Designing a minibinder for a putative pterin-4-alpha-carbinolamine dehydratase

The target is a putative bacterial pterin-4-alpha-carbinolamine dehydratase.

Target sequence: MGTVDDATADVFVAAHPRWMKVSEPAALTAEFKCASFAAAMGFMTEIAIHADKLNHHPEWSNVYNRVTITLTTHDAGGLTELDLKLAEKIDAIAARNGV

Starting binder: GDDDNEFEAKIISVDGDKLTLRAFSKKKYKNKYFFVVPKKANKSGEAELYFFDKKKYKAKKYKANVKIDGDKATVKIQ

The two are predicted to dock like this:
Amino acid sequence: MGTVDDATADVFVAAHPRWMKVSEPAALTAEFKCASFAAAMGFMTEIAIHADKLNHHPEWSNVYNRVTITLTTHDAGGLTELDLKLAEKIDAIAARNGV
Amino acid sequence: GDDDNEFEAKIISVDGDKLTLRAFSKKKYKNKYFFVVPKKANKSGEAELYFFDKKKYKAKKYKANVKIDGDKATVKIQ
């Protein structure tokens, strides 16, 4: 699976405004503020289930009720379709959980 | 008709010569996001319009004309 082109990445973040492009490596990043530490753990656990189904996993960190998520495909050296798919899944999970 | 290819949008951000738009008119376009690159930076006229195709996970590119009016734009897809 190859990297997405710049136009695709640009229009994706326009359509999914929670996500920002970063560079070196090319990646998507977003921060989510949950109601509590326990809510953050539940949010991350639900994401993990979908990440396993895609066989594509985020780089992330959690401090108290905040979760920071970075998506990239190391083997490709940048963004792939899998990163965009997982980002959309994460947005859907966030919306469903009031995040 | 001609109205099917024309919509109004709010300019929600500007990055160099690239405008991010959120459509607020027309059922087909309302609440969708578009990326517009006018031929002449930040000026009304000919432009390239980009829309994210969720089925193919790719940008779709269209030729368009854009009329910029403050924080709003009217987009006519060719």

All structures and binding effects here are computed rather than measured, and may be mistaken.

Problem: Round 1 applies K18→S/T20→G/F51→L to the starting binder. K18 forms a salt bridge with target D10, T20 rests against target A14, and F51 grazes target V11. How does the variant compare?

Solution: It is predicted to bind worse, and the start remains the current lead. The variant cannot be placed reliably on the target. Losing the charge pair or putting flexible glycine in a strand could contribute, but the mutations cannot be separated.

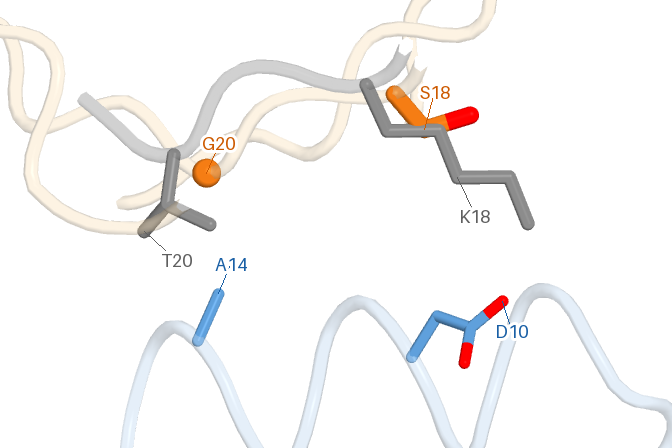
Binder T20→G and K18→S near target D10 and A14, with old side chains gray, new ones orange and target residues blue. These views use one predicted model apiece and draw its polar contacts as dashes; a bond that most other predictions lack is treated as absent in the text.

Problem: Round 2 tries F52→I/Y57→Q/A59→R. F52 lies against target V11, F12, H16 and L84. Y57 covers target E81, L84, K85 and E88, hydrogen bonding to the last. A59 meets target A7, T8 and V11, with a backbone hydrogen bond to T8. What happens?

Solution: Predicted affinity is much lower, and no dependable binding mode emerges. Removing two aromatic rings while forcing arginine into an alanine's space may spoil the fit.

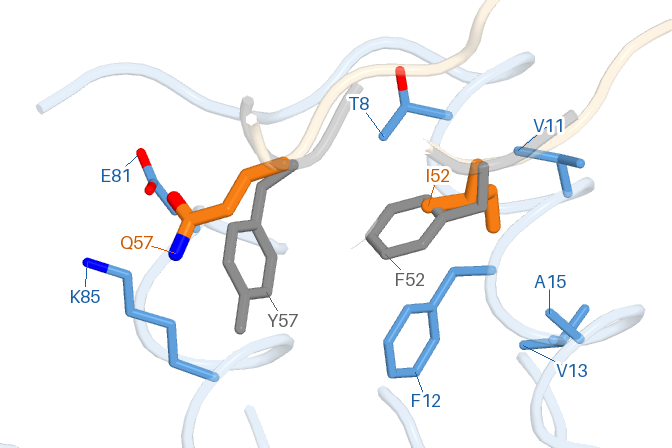
Binder F52→I and Y57→Q, overlaid on the earlier pose, with target T8, V11, F12, V13, A15, E81 and K85.

Problem: Round 3 makes Y57→S alone, replacing the ring that lies along the target helix from E81 to E88. What does serine do here?

Solution: It is expected to hurt, and the binder's position becomes uncertain. With the starting residues around it, the ring seems to help seat the binder.

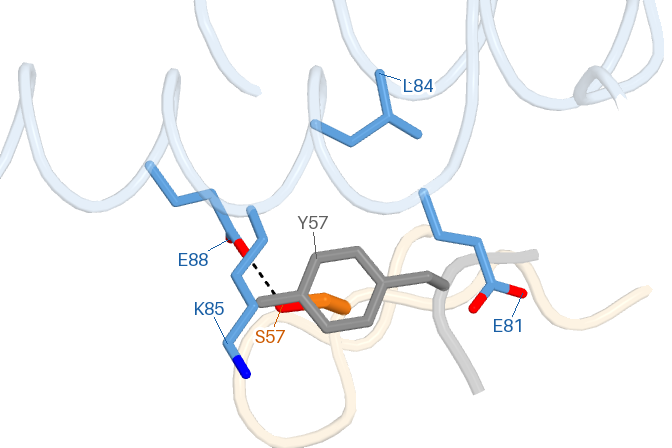
Binder Y57→S beside target E81, L84, K85 and E88.

Problem: Round 4 makes D2→E in a binder loop with no consistent target contact. Does it matter?

Solution: Predicted affinity is about the same, so D2 stays. Glutamate keeps the charge and also finds no lasting partner. Elsewhere, binder Y33 and A59 lose touch with target P17 and V11 respectively, suggesting those contacts are dispensable.

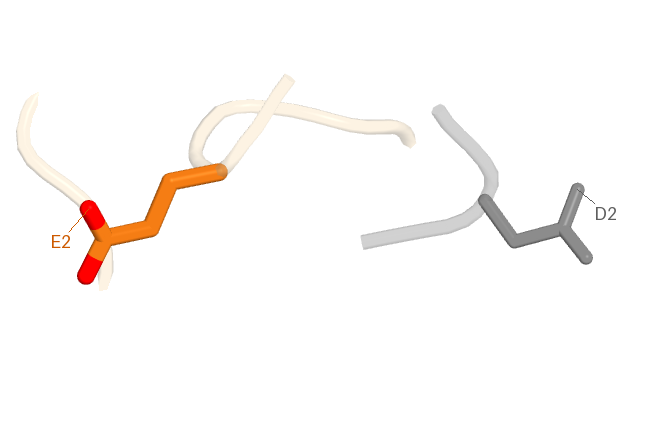
Binder D2→E, with the old binder overlaid on the new pose and no target residue nearby.

Problem: Round 5 combines F35→G/F52→Y/Y57→K. F35 presses on target D10 and V11, F52 on the patch around target F12, and Y57 on the helix bearing target E88. What is the net effect?

Solution: The variant is inferior by the score and has no trustworthy pose. Lost nonpolar packing is a plausible cause, though no single mutation can be blamed.

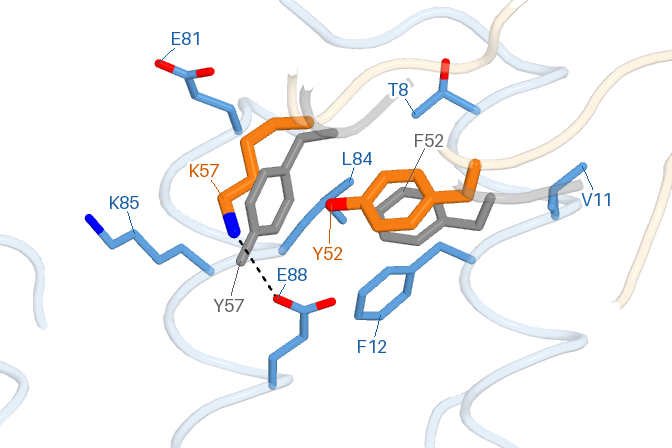
Binder F52→Y and Y57→K with target T8, V11, F12, E81, L84, K85 and E88.

Problem: In round 6, Y50→L exchanges a ring resting on target V11 for an aliphatic side chain. How does it fare?

Solution: It is level by the score and is not kept. L50 only brushes target A7 and V11, so close packing here appears to add little.

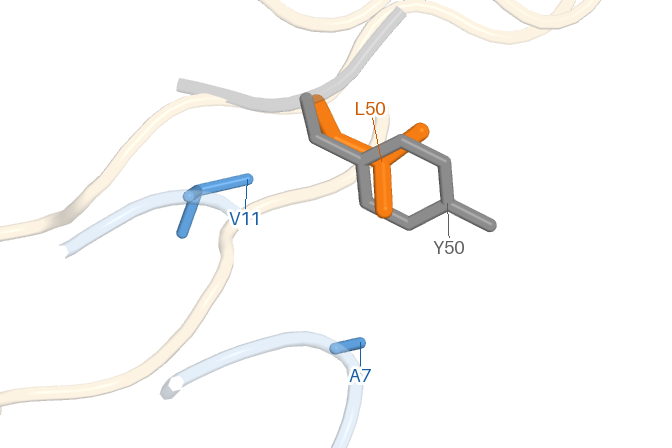
Binder Y50→L near target A7 and V11.

Problem: Round 7 tries Y50→F, removing just the hydroxyl from that ring beside target V11. What follows?

Solution: Predicted binding holds steady, and tyrosine stays. F50 sits against target A7 and V11, which suggests the hydroxyl is unnecessary in this design.

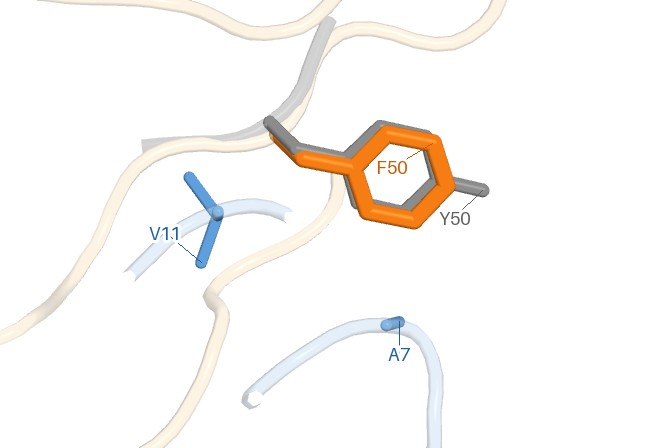
Binder Y50→F near target A7 and V11.

Problem: Round 8 makes Y33→M, where the tyrosine spans target A14, A15 and P17. How does methionine compare?

Solution: It is expected to make no real difference and is set aside. M33 still reaches both target alanines, although binder T20 loses target A14. A flexible nonpolar chain apparently covers these methyl groups adequately.

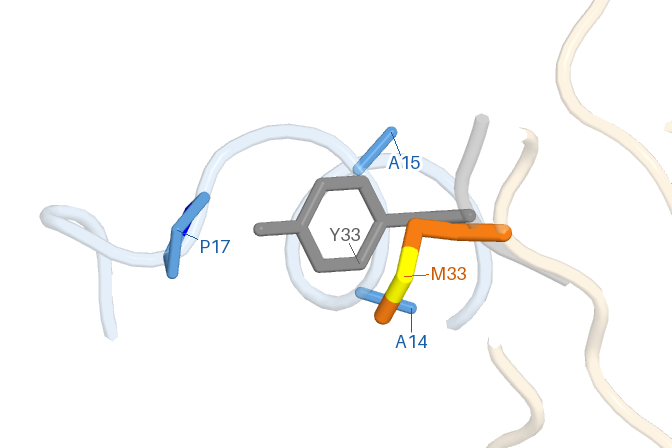
Binder Y33→M with target A14, A15 and P17.

Problem: Round 9 makes F35→V, shrinking a strand residue that leans on target D10 and V11. What do you expect?

Solution: Predicted affinity is much higher, and this becomes the current lead. V35 keeps both partners, while binder Y33 loses target P17 and binder A59 loses target V11. These contacts do not explain the gain. Perhaps valine, which favors strands, steadies the sheet or fits the target helix more comfortably.

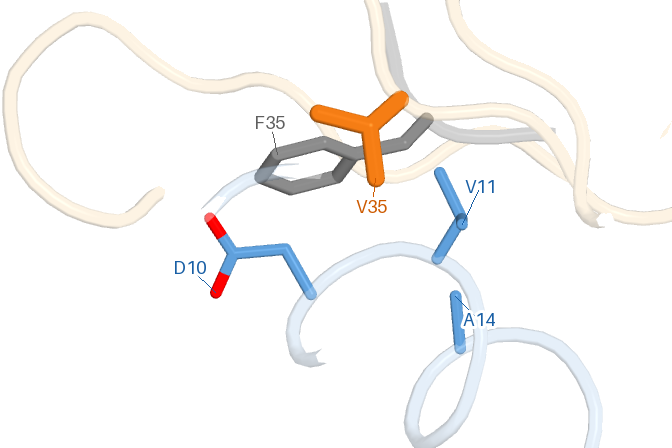
Binder F35→V facing target D10, V11 and A14.

Problem: Round 10 applies V35→F/Y50→Q/K54→A. In the current lead, V35 touches target D10 and V11, Y50 rests on target A7, and K54 forms a salt bridge with target E88. Where does this land?

Solution: It is far inferior by the score. F35 keeps the same partners and binder A59 regains target V11, but Q50 and A54 hardly reach the target. Undoing the valine substitution could account for much of the drop; the other mutations' share is unknown.

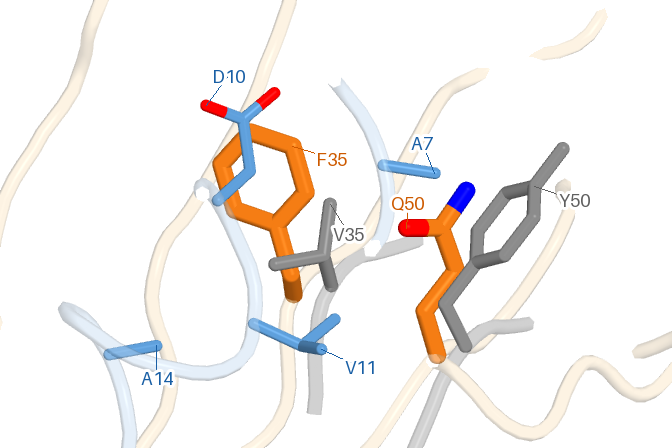
Binder V35→F and Y50→Q with target A7, D10, V11 and A14.

Problem: Round 11 tries Y33→K, placing a charged residue where tyrosine covers target A14 and A15. What results?

Solution: Predicted affinity is essentially unchanged, and Y33 stays. K33 contacts target A14, probably through its hydrocarbon stem, so this position looks tolerant.

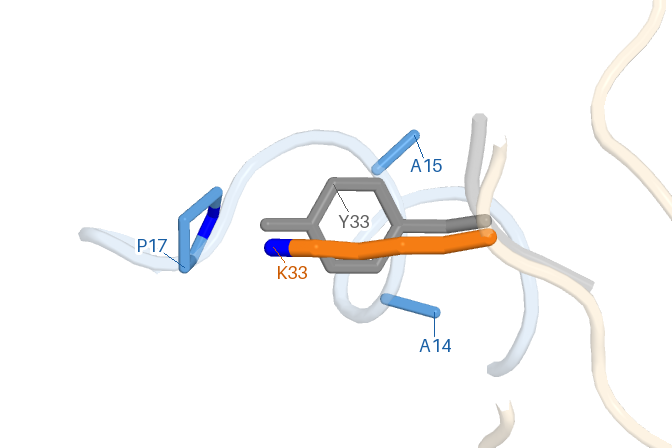
Binder Y33→K with target A14, A15 and P17.

Problem: Round 12 makes Y57→K, where the ring meets target E81, L84, K85 and E88. How does a positive charge fare beside two glutamates?

Solution: It is predicted to bind much worse. K57 forms a salt bridge with target E88 and touches target E81 and K85, but loses target L84. An exposed charge pair may be poor compensation for the ring's packing in this background.

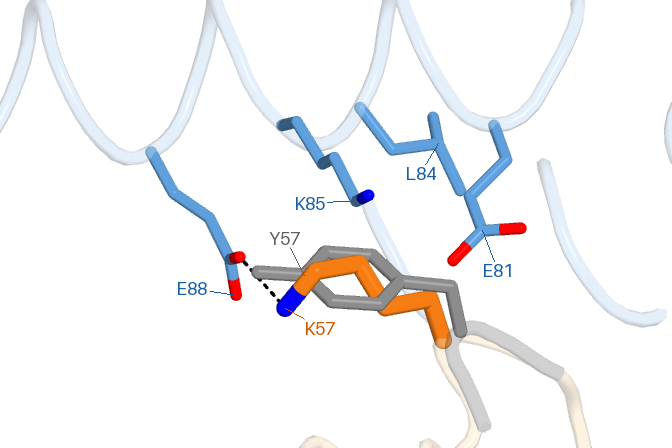
Binder Y57→K beside target E81, L84, K85 and E88.

Problem: Round 13 combines V35→L/F51→L/K54→W. V35 sits on target D10 and V11, F51 skims target V11, and K54 pairs with target E88. What is the outcome?

Solution: The combination is expected to hurt greatly, and the modelled complex is unreliable. Leucine may fit position 35 less well, or bulky tryptophan may crowd the loop, but neither is tested alone.

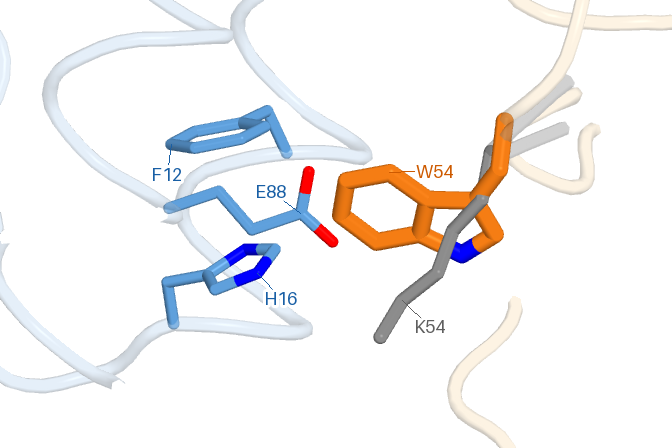
Binder K54→W near target F12, H16 and E88.

Problem: Round 14 combines V37→I/Y57→S/A59→S. V37 has no regular target partner, Y57 lies along the target helix from E81 to E88, and A59 touches target A7 and T8. How does this compare?

Solution: It is predicted to bind much better and becomes the current lead. S57 hydrogen bonds to target E88, S59 hydrogen bonds to target E81 while touching target T8, and I37 just brushes target A7.

Other contacts shift too. Binder K18 gains target A7 and binder Y50 gains target D5, while binder T20 loses target A14, binder F52 loses target V11, and binder D15 nears the like-charged target D10. Since Y57→S alone was unfavorable in round 3, serine's value seems to depend on its surroundings, perhaps because the sheet now sits differently.

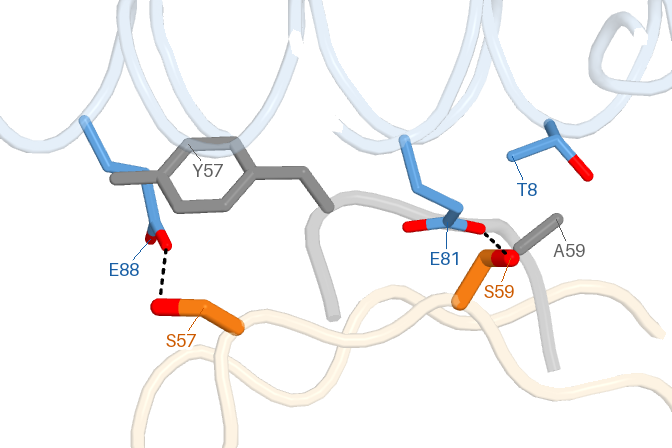
Binder Y57→S and A59→S with target T8, E81 and E88, the old binder overlaid on the new pose.

Problem: Round 15 makes F34→I at a strand position that only grazes target V11. Does it matter?

Solution: Predicted affinity is much lower, with no well-defined placement. So slight a contact cannot explain this; the phenylalanine may instead support the binder's own fold.

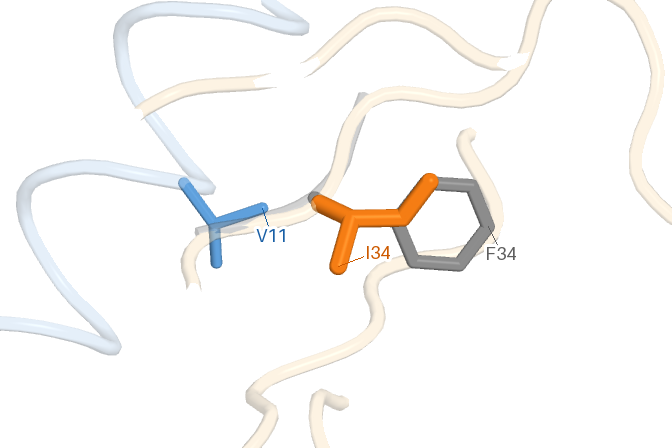
Binder F34→I near target V11.

Problem: Round 16 makes S57→Y, exchanging the serine that hydrogen bonds to target E88 for the original ring. What happens?

Solution: It is far inferior by the score. Y57 meets target K85 and E88 without that hydrogen bond. Binder K54 switches from target A15 to a salt bridge with target E88, binder F52 loses that glutamate, and binder V35 gains target A7. The ring probably disturbs an arrangement that serine permits.

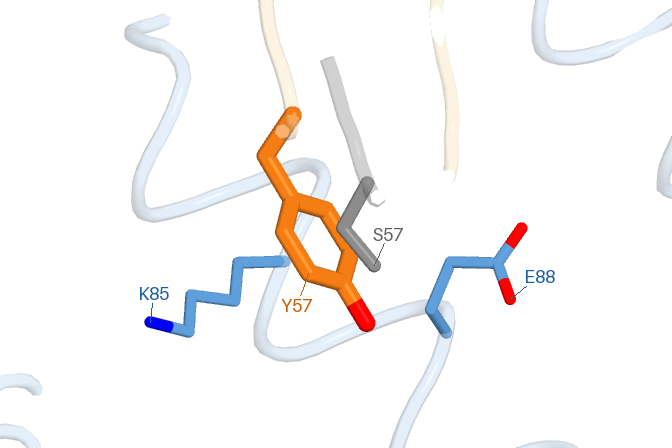
Binder S57→Y beside target K85 and E88.

Problem: Round 17 tries K18→T. The lysine forms salt bridges with target D6 and D10 and touches target A7, but also lies near the positive target K21. Which way does the balance tip?

Solution: The mutation is expected to hurt badly, and the pose becomes doubtful. Short, neutral threonine cannot form those salt bridges, whose attraction likely outweighs the repulsion.

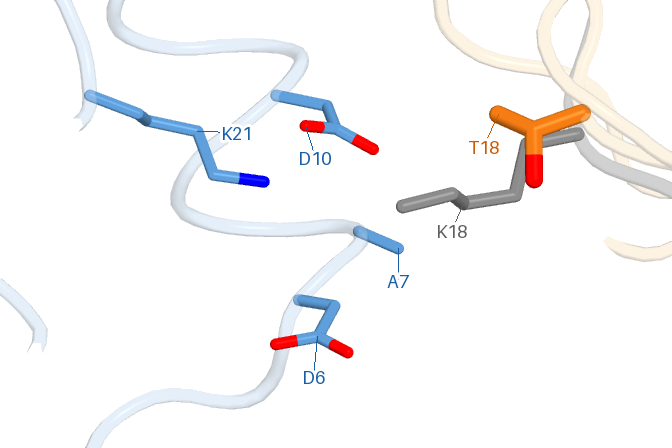
Binder K18→T with target D6, A7, D10 and K21.

Problem: Round 18 applies V35→A/Y50→A/S57→I. V35 contacts target D10 and V11, Y50 contacts target D5 and A7, and S57 hydrogen bonds to target E88. What do you predict?

Solution: The variant is predicted to bind much worse and finds no convincing placement. Reduced packing and the missing serine hydroxyl are both possible causes.

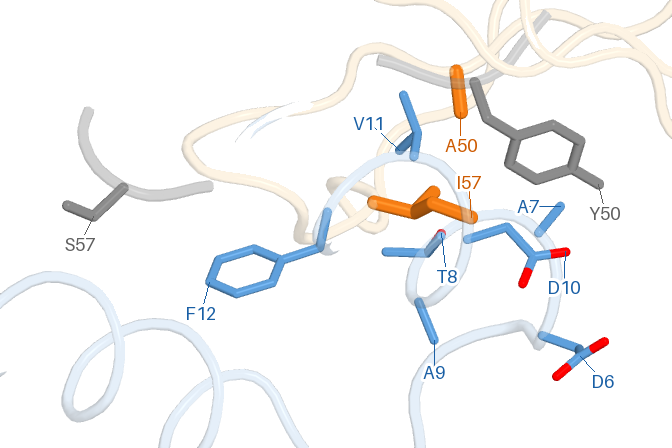
Binder S57→I and Y50→A, overlaid on the earlier pose, with target D6 through F12.

The best design comes from round 14 and carries F35→V/V37→I/Y57→S/A59→S. Its predicted affinity is far higher than the start's, and its interface is modelled with confidence.

Final binder: GDDDNEFEAKIISVDGDKLTLRAFSKKKYKNKYFVVIPKKANKSGEAELYFFDKKKSKSKKYKANVKIDGDKATVKIQ

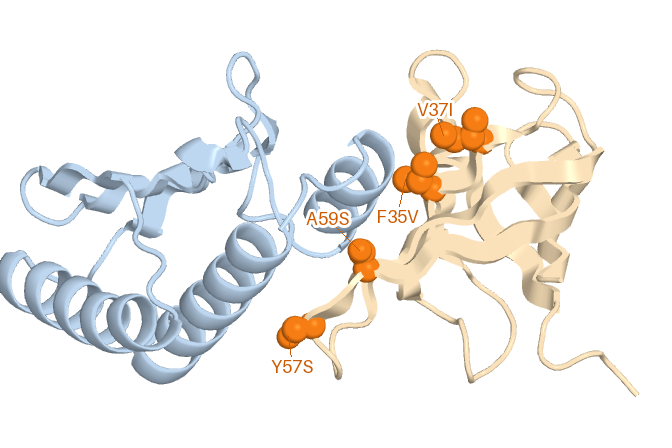
The final complex, with the target pale blue, the binder pale orange and side chains that differ from the start as orange spheres.

The predictions favor a binder sheet with compact side chains at key points facing the target's helices. Valine at binder position 35 suits target D10 and V11, and serines at 57 and 59 offer hydrogen bonds to target E88 and E81. Serine 57 is favored only alongside the other retained mutations, and the separate contributions of binder S59 and I37 are unknown.

Around these, the models favor a positive side chain at binder position 18 for target D6 and D10, and phenylalanine at 34. Binder F52 covers target F12, H16, L84 and E88, binder K54 hydrogen bonds to the backbone of target A15, and binder K61 pairs with target D5, though none of the three is tested alone. Binder positions 33 and 50 tolerate the single substitutions tried in earlier leads. The predictions argue against removing the binder's charge at 18, restoring the ring at 35, or putting tyrosine back at 57 once its surroundings have changed.